# Nanobody substitutions at a methionine-rich site on a ketosteroid isomerase-related protein

A methionine at the end of a helix lay amid the hydrophobic side chains of the binding site on the target, a ketosteroid isomerase-related protein from the Terrabacteria group. All structures and binding outcomes reported here were computed, not measured.

Target sequence: MTKNQEFFQKVNEAFASGDVDFLMENLAEDIQWEMVGNQKIQGKESVMEMLEPMRGVTLKDYVTNNIITHGNVAVIEGKMTVPDDGKDKTYAFCDIYKLHKFKNGKIKELTAFLIEVDEA

Starting nanobody: QVQLVESGGGLVQAGGSLRLSCAASGLTSGIGADAWFRRAPGKEREFVAAINIAFGILYYADSVKGRFTISRDHAKNTVSLQMNSLRPEDTAVYYCAAMRETDFEKPREPDGYDYWGQGTRVTVSA

Structure prediction before any mutation:
Amino acid sequence: MTKNQEFFQKVNEAFASGDVDFLMENLAEDIQWEMVGNQKIQGKESVMEMLEPMRGVTLKDYVTNNIITHGNVAVIEGKMTVPDDGKDKTYAFCDIYKLHKFKNGKIKELTAFLIEVDEA
Amino acid sequence: QVQLVESGGGLVQAGGSLRLSCAASGLTSGIGADAWFRRAPGKEREFVAAINIAFGILYYADSVKGRFTISRDHAKNTVSLQMNSLRPEDTAVYYCAAMRETDFEKPREPDGYDYWGQGTRVTVSA
């Protein structure tokens, strides 16, 4: 288990538990966060405003399948299931991270893909 | 307080497109979801689309899925609704709405939304 794989495991846990403080401490000041097909967010302050409503919100069905790391780049893919209109909806995610440097880096870029899937 | 102002409504022929925008002002920090609802003459408000901001989860009414796209520009505090392949049954006043919390269970329910715009009229002629 590499140091960057441990780091991205903690990033996943922070998303699943709404640990906004951990996420914010590990973002570069000039972070670019793209939700593909949806919105782009530039800068750490704007990301903080976006993340604050999720503070303390726990996702019990946030499952990580793979954490793939190479140098300063990581890919985290998995699935999450959320309730929707009395039924559960499942989403596949594939998030591409770039650290500003490969050792002890902060997240400089995040490109997130989220696709609704028909079945589990 | 948050103020929401819609724009982009108008008259369009069936098969056409319109893009609605909703500008938010005031204390917009802490908004966790944005949505579009619509009200046709003589009907209750019905859900159109929503976005959970932090997770990027998109919600669409079945009647608009594949034709309408919700998107958001966080820097400008705007949410947009791109409406393609418009039909006469899309004729309605369209309202934007915003929710302070993240509530995955009720993005489609109007009672979960704290702030509402005054609406913009869309008319789709045959």
């Amino acid at each position: 288990m590499t140091k960057n794989q441990e780091f991205f495991q903690k990033v996943n846990e922070a998303f699943a538990s709404g640990d906004v403080d951990f996420l914010m401490e590990n973002l570069a000041e000039d972070i670019q966060w793209e939700m593909v097909g949806n919105q782009k967010i530039q800068g750490k302050e704007s990301v903080m405003e976006m993340l604050e409503p999720m503070r303390g919100v726990t996702l019990k069905d946030y499952v990580t399948n793979n954490i793939i790391t190479h140098g300063n780049v990581a890919v985290i893919e998995g699935k999450m299931t959320v309730p929707d209109d009395g039924k559960d909806k499942t989403y596949a995610f594939c998030d591409i991270y770039k650290l500003h440097k490969f050792k002890n880096g902060k997240i400089k870029e995040l490109t997130a893909f989220l696709i609704e899937v028909d079945e589990a | 307080q948050v103020q929401l102002v819609e724009s982009g409504g108008g008259l369009v022929q069936a098969g056409g497109s319109l893009r609605l925008s909703c500008a938010a002002s005031g204390l917009t920090s802490g908004i966790g979801a944005d949505a579009w609802f619509r009200r046709a003459p003589g009907k209750e408000r019905e859900f159109v689309a929503a976005i959970n901001i932090a997770f990027g989860i998109l919600y669409y009414a079945d009647s608009v899925k594949g034709r309408f796209t919700i998107s958001r520009d966080h820097a400008k505090n705007t949410v947009s609704l791109q409406m393609n392949s418009l039909r006469p049954e899309d004729t309605a006043v369209y309202y934007c709405a915003a929710m302070r919390e993240t509530d995955f269970e009720k993005p489609r329910e109007p009672d979960g939304y704290d702030y509402w715009g005054q609406g913009t009229r869309v008319t789709v002629s045959a």

Numbering ran sequentially along each chain rather than by an antibody scheme. The starting binder placed CDR2 against that methionine, target Met54, and neighbouring strand residues. CDR3 met target Val57, Leu59 and Val82 through Asp84, while framework His74 rested on target Ile41 and the helix. Each step was made on the best design so far, the incumbent, and its substitutions were carried forward only if it ranked higher.

## Step 1: I53V/L58P

In binder CDR2, Ile53 made a backbone hydrogen bond to target Gln39, and Leu58 grazed target Asn38 and Tyr91. Checked in silico, I53V/L58P looked like a downgrade. The variant could not be placed reliably on the target. Proline may have distorted the CDR2 backbone, although this step did not separate the substitutions.

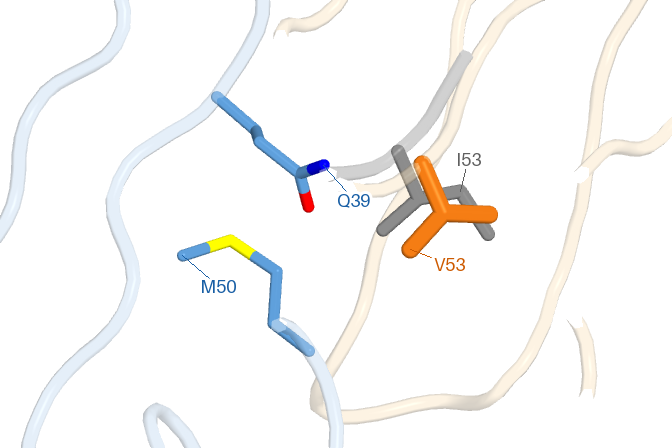
Binder I53V beside target Gln39 and Met50, with the old side chain gray, the new one orange and target residues blue. Throughout, dashed lines are the polar contacts of just the one model drawn; some don't hold up in repeat predictions, and the text doesn't count them.

## Step 2: I53L/F104V

Binder Ile53, the partner of target Gln39, was replaced together with CDR3 Phe104, which lay against target Val57, Leu59, Val82 and Pro83. Under I53L/F104V, predicted affinity went down. No dependable model of the complex emerged. Valine was plausibly too short to span that hydrophobic patch, but I53L may also have contributed.

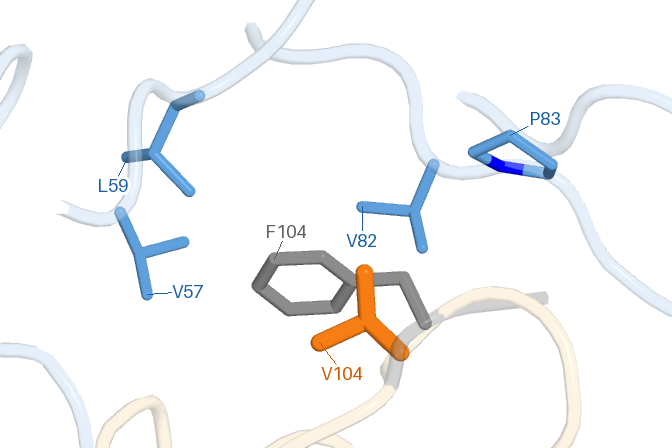
Binder F104V with target Val57, Leu59, Val82 and Pro83.

## Step 3: L58P

Binder Leu58, in marginal contact with target Asn38 and Tyr91, was next changed alone. L58P registered as a predicted regression from the incumbent. The binding geometry was again uncertain. Since leucine had little contact to lose, the likely cost lay in the backbone, where proline restricts rotation and removes an amide hydrogen.

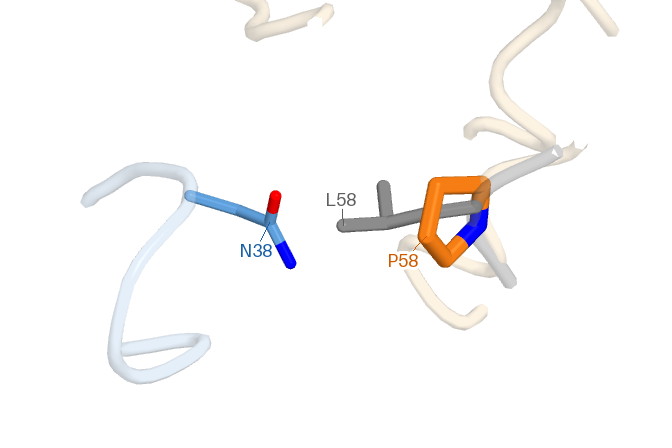
Binder L58P with target Asn38.

## Step 4: G30D

Gly30 in binder CDR1 brushed target Glu49 and Pro53. In silico, G30D appeared to weaken binding. No trustworthy pose was obtained, though a new carboxylate could have been repelled by target Glu49 or crowded the loop.

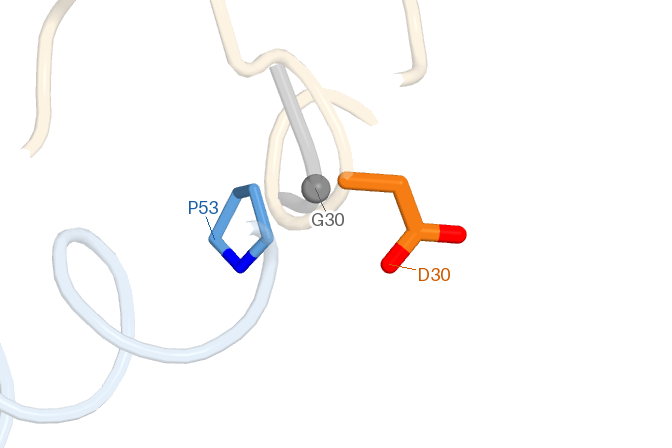
Binder G30D with target Pro53.

## Step 5: E101K

Glu101 in binder CDR3 had no persistent contact with the target. Under E101K, predicted affinity went up, and the variant became the incumbent. Lys101 only grazed target Pro53, too little to explain the gain. Reversing the charge may have suited a target rich in acidic residues.

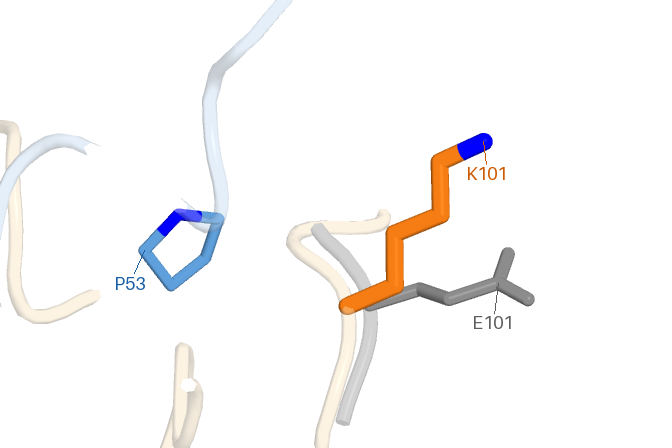
Binder E101K with target Pro53.

## Step 6: G32V

Gly32 in binder CDR1 lay just within reach of target Pro53. G32V was entered as a large computed regression from the incumbent. The complex could not be modelled with confidence. A branched side chain may not have fitted the space or backbone conformation that glycine allowed.

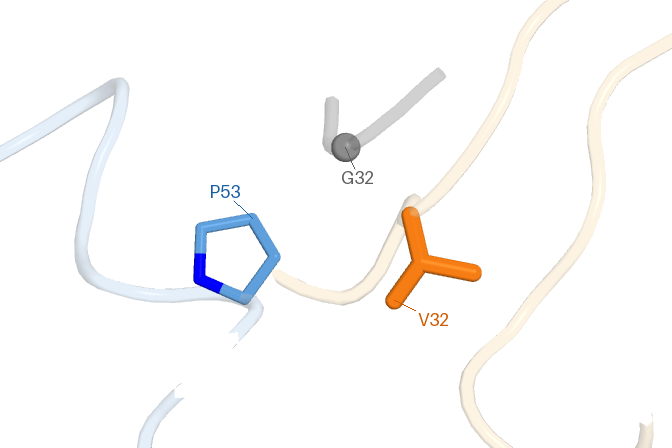
Binder G32V with target Pro53.

## Step 7: I57M/Y59K

In binder CDR2, Ile57 rested on target Met80, Val82 and Tyr91, and Tyr59 on target Asp84. Checked computationally, I57M/Y59K looked like a poorer binder. Met57 added target Leu114, while Lys59 formed a salt bridge with target Asp84 and a hydrogen bond to Tyr91. However, binder Ile53 lost its bond to target Gln39, and binder Phe104 left target Pro83. These losses may have outweighed the new interactions.

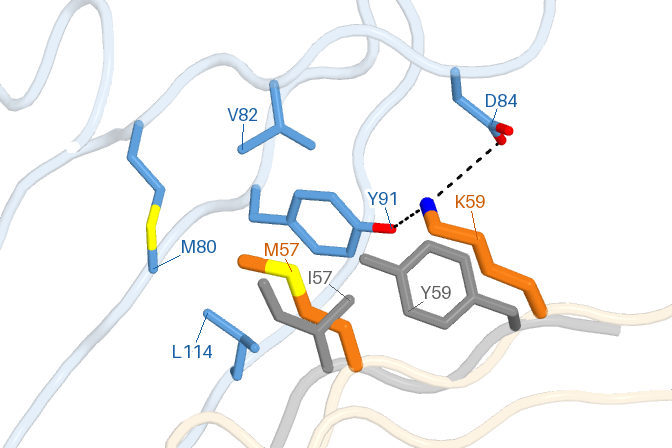
Binder I57M/Y59K with target Met80, Val82, Asp84, Tyr91 and Leu114.

## Step 8: I57L/E109R

Binder Ile57 still lay on target Met80, Val82 and Tyr91, whereas CDR3 Glu109 had no lasting target contact. Under I57L/E109R, predicted affinity rose sharply, and both substitutions were carried forward.

Leu57 kept those neighbours and reached target Leu114; Arg109 stayed off the interface. Binder Phe55 gained target Phe15, binder Thr102 gained target Met54, and the backbone hydrogen bond to target Gln39 passed from binder Ile53 to His74. Better packing, a more positive binder or both could have been responsible.

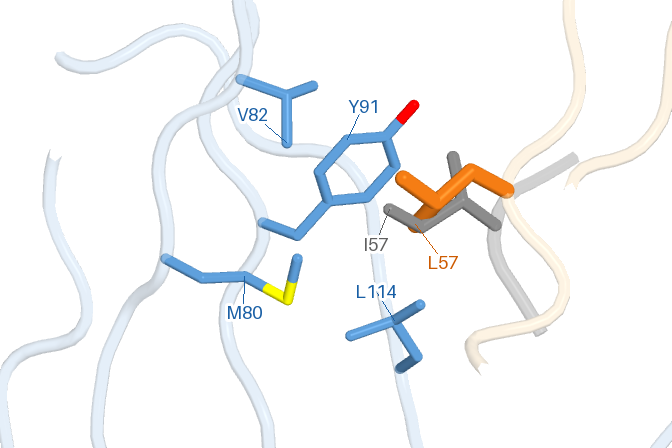
Binder I57L with target Met80, Val82, Tyr91 and Leu114.

## Step 9: N52Q/F55L/L57I

In binder CDR2, Asn52 had no stable target partner, Phe55 touched target Phe15, Met54, Leu59 and Met80, and Leu57 touched target Met80, Val82, Tyr91 and Leu114. N52Q/F55L/L57I registered as a predicted improvement on the incumbent and replaced it.

Gln52 skimmed target Met54, Leu55 kept only target Met80, and Ile57 retained target Val82, Tyr91 and Leu114. Binder Ala54 and Phe104 closed onto target Met54, and binder Gly56 gained a backbone hydrogen bond to target Asn38. A smaller residue 55 may have let its neighbours settle, but no substitution was isolated.

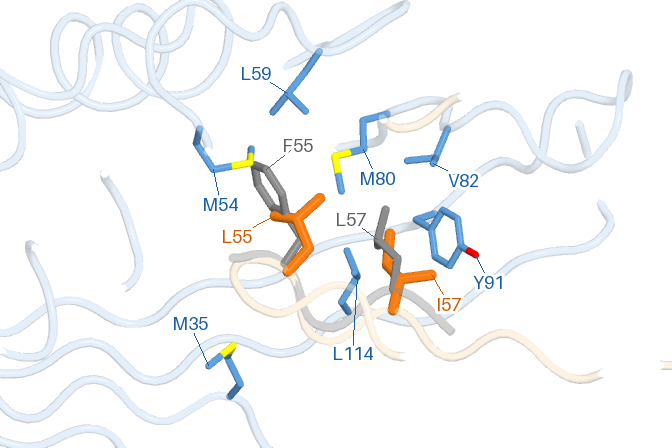
Binder F55L/L57I with target Met35, Met54, Leu59, Met80, Val82, Tyr91 and Leu114.

## Step 10: T102W/F104Y

Binder Thr102 hydrogen-bonded to the backbone of target Pro53 through both main chain and side chain, and touched target Met54. Binder Phe104 covered target Met54, Val57, Leu59, Val82 and Pro83. Checked in silico, T102W/F104Y looked like a severe downgrade.

Trp102 lay on target Val57 without the Pro53 bonds, and neither new residue held target Met54. CDR2 also rearranged, losing contacts with target Asn38, Met80 and Leu114. The added bulk probably unseated both loops.

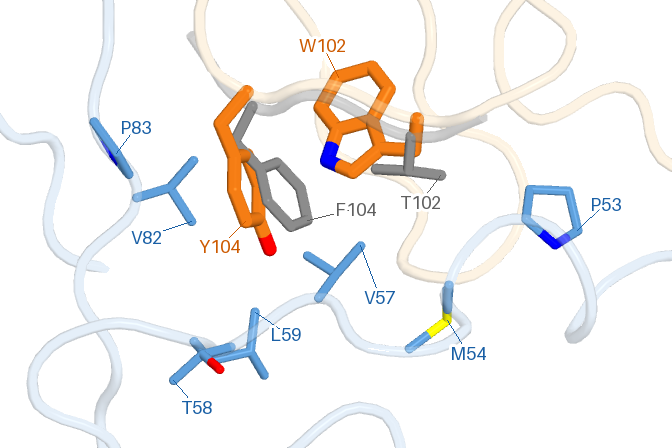
Binder T102W/F104Y with target Pro53, Met54, Val57, Leu59, Val82 and Pro83.

## Step 11: I51R/R108N

Binder Ile51 in CDR2 lightly touched target Asn38. CDR3 Arg108 formed a salt bridge with target Asp84 and lay against Asp85, near the like-charged target Lys89. Under I51R/R108N, modelled affinity fell. Arg51 hydrogen-bonded to target Asn38 and Gln39, but binder His74 lost its own bond to Gln39, and Asn108 merely brushed target Asp85. The new bonds apparently did not repay those losses, which included the salt bridge.

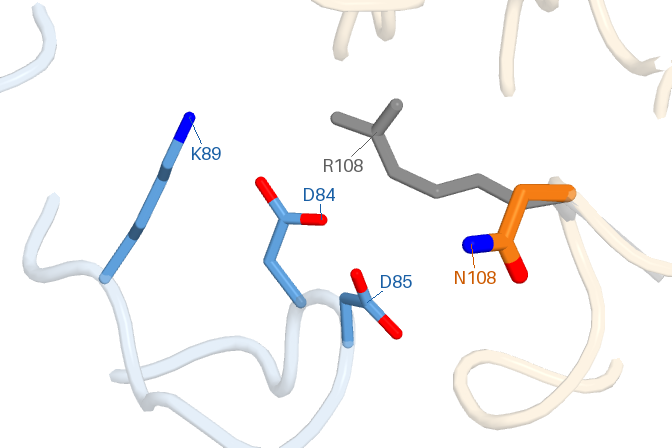
Binder R108N with target Asp84, Asp85 and Lys89.

## Step 12: K101Q/F104P

In this incumbent, binder Lys101 hydrogen-bonded to the backbone of target Arg55, and binder Phe104 spanned the patch between target Met54 and Pro83. K101Q/F104P was entered as a computed regression. Gln101 only grazed target Pro53, and Pro104 retained just target Val57. Reduced hydrophobic coverage was a likely cause, although the lost hydrogen bond could have mattered too.

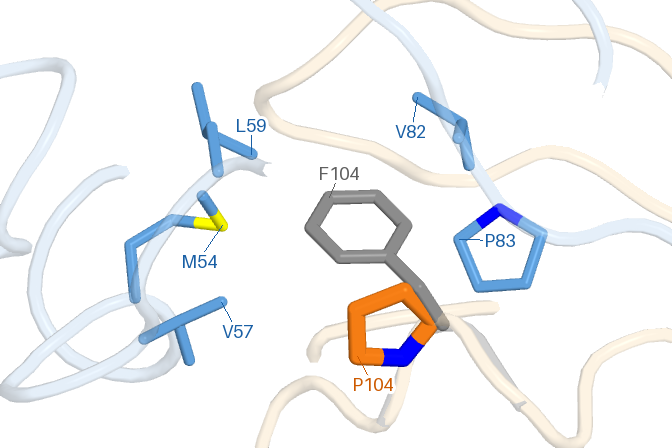
Binder F104P with target Met54, Val57, Leu59, Val82 and Pro83.

## Step 13: G32R

Binder Gly32, still scarcely touching target Pro53, was changed to arginine. In silico, G32R looked like a much weaker binder. Arg32 packed against target Pro53 and bonded to its backbone, but binder Thr102 lost its main-chain bond there. Binder Lys101 also released target Arg55, and binder Leu55 left target Met80, despite new CDR3 contacts at target Asp84 and Asp85. Together with G32V, this suggested that a side chain at position 32 interfered with seating.

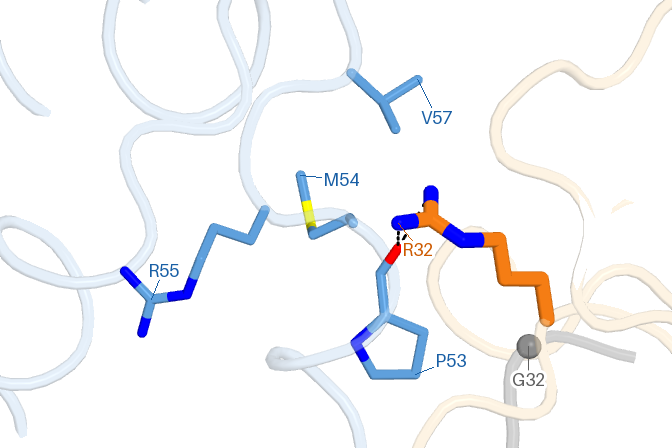
Binder G32R with target Pro53, Met54, Arg55 and Val57.

## Step 14: Y59R/K101Y/R108K

Binder Tyr59 and Arg108 both engaged target Asp84, while binder Lys101 bonded to the backbone of target Arg55. Under Y59R/K101Y/R108K, predicted affinity declined. Arg59 and Lys108 each formed a salt bridge with target Asp84, and Arg59 bonded to the backbone of target Pro83. Tyr101 lacked the Arg55 bond, however, and binder Thr102 lost its main-chain bond to target Pro53. Extra charge pairing seemed not to compensate for a loosened CDR3.

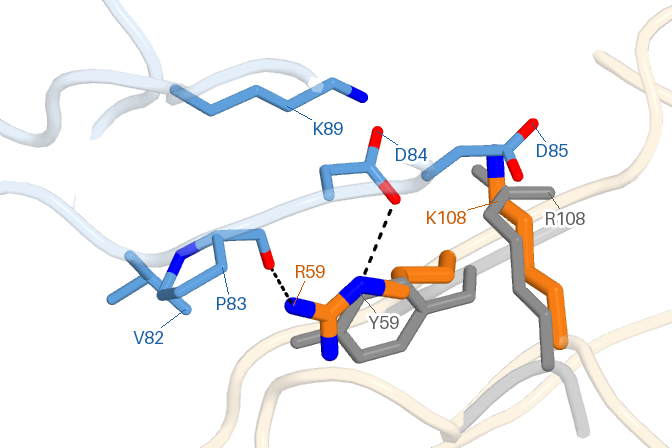
Binder Y59R/R108K with target Val82, Pro83, Asp84, Asp85 and Lys89.

## Step 15: T102L

Binder Thr102, bonded to target Pro53 and resting on Met54, was now replaced alone. T102L registered as a predicted regression from the incumbent. Leu102 preserved the main-chain bond but lacked the hydroxyl for the side-chain bond, and both it and binder Phe104 lost target Met54. A small polar residue appeared to suit this position.

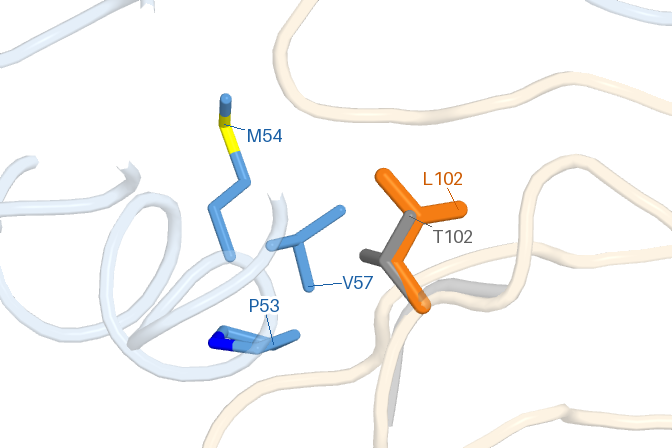
Binder T102L with target Pro53, Met54 and Val57.

## Step 16: A54L/R100I

Binder Ala54 in CDR2 sat against target Met54, and CDR3 Arg100 skimmed target Pro53. Checked in silico, A54L/R100I looked about even with the incumbent, which was retained. Leu54 additionally reached target Trp33 and Met50, while Ile100 remained peripheral. Binder Gly56 and Lys101 lost their hydrogen bonds to target Asn38 and Arg55, respectively, possibly cancelling the added packing.

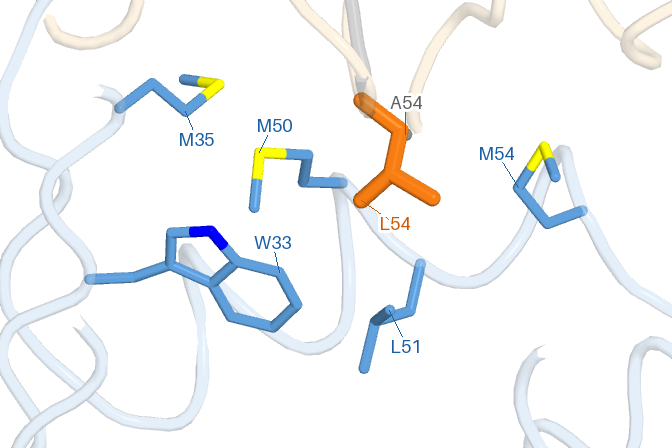
Binder A54L with target Trp33, Met35, Met50, Leu51 and Met54.

## Step 17: L55Y/I57L/L58W

In binder CDR2, Leu55 touched target Met80, Ile57 lay on target Val82, Tyr91 and Leu114, and Leu58 grazed target Asn38. Under L55Y/I57L/L58W, predicted affinity dropped steeply.

Tyr55 moved to target Met54 and Leu59, Leu57 lost target Val82, and Trp58 pressed on target Gly37 and Asn38. The backbone hydrogen bonds from binder Gly56 and His74 disappeared, and binder Thr102 exchanged target Met54 for Val57. Since Leu57 had been part of an earlier incumbent, the aromatic substitutions were the likelier cause.

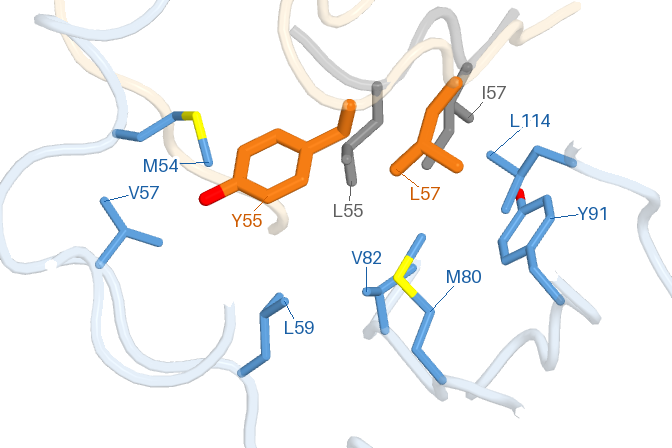
Binder L55Y/I57L with target Met54, Val57, Leu59, Met80, Val82, Tyr91 and Leu114.

## N52Q/F55L/E101K/E109R

The best design overall came from step 9 and carried N52Q/F55L/E101K/E109R, with position 57 back at isoleucine. It ranked far above the start in predicted binding, and its interface was modelled with confidence.

Final sequence: QVQLVESGGGLVQAGGSLRLSCAASGLTSGIGADAWFRRAPGKEREFVAAIQIALGILYYADSVKGRFTISRDHAKNTVSLQMNSLRPEDTAVYYCAAMRKTDFEKPRRPDGYDYWGQGTRVTVSA

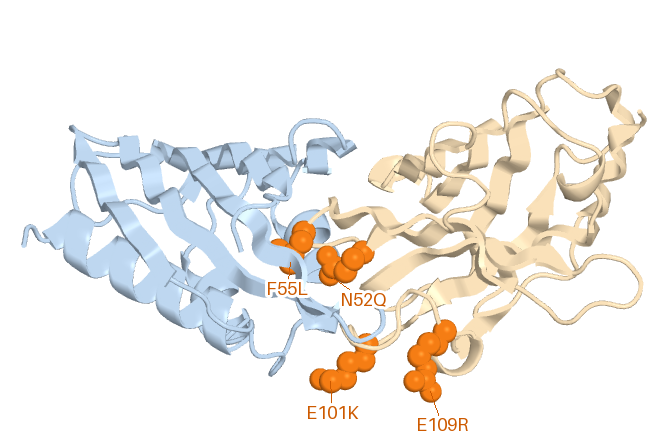
The whole final complex, with the target pale blue, the binder pale orange and side chains that differ from the start as orange spheres.

## What the predictions favored against this target

The predictions favored closely fitted hydrophobic side chains around target Met54. Binder Phe104 supplied an aromatic ring reaching from there to target Val57, Leu59, Val82 and Pro83. CDR2 contributed aliphatic residues: Ala54 on target Met54, Leu55 on target Met80, and isoleucine or leucine at 57 on target Val82, Tyr91 and Leu114.

Polar contacts bordered this packing. Binder position 102 was best served by small, hydroxyl-bearing threonine at target Pro53, and position 101 by lysine reaching the backbone of target Arg55. Binder Gly56 and His74 made backbone hydrogen bonds to target Asn38 and Gln39, while binder Tyr59 and Arg108 held target Asp84. Exchanging CDR3 glutamate for a basic residue was favored at 101 and possibly at 109.

The clearest things to avoid in the binder were a side chain at Gly32, aspartate at 30, proline at 58 and a larger hydrophobic residue at 102. Combinations that replaced Phe104 or put aromatics at both 55 and 58 were also disfavored. New salt bridges and hydrogen bonds brought no predicted gain in variants that loosened the hold of CDR3 on the target.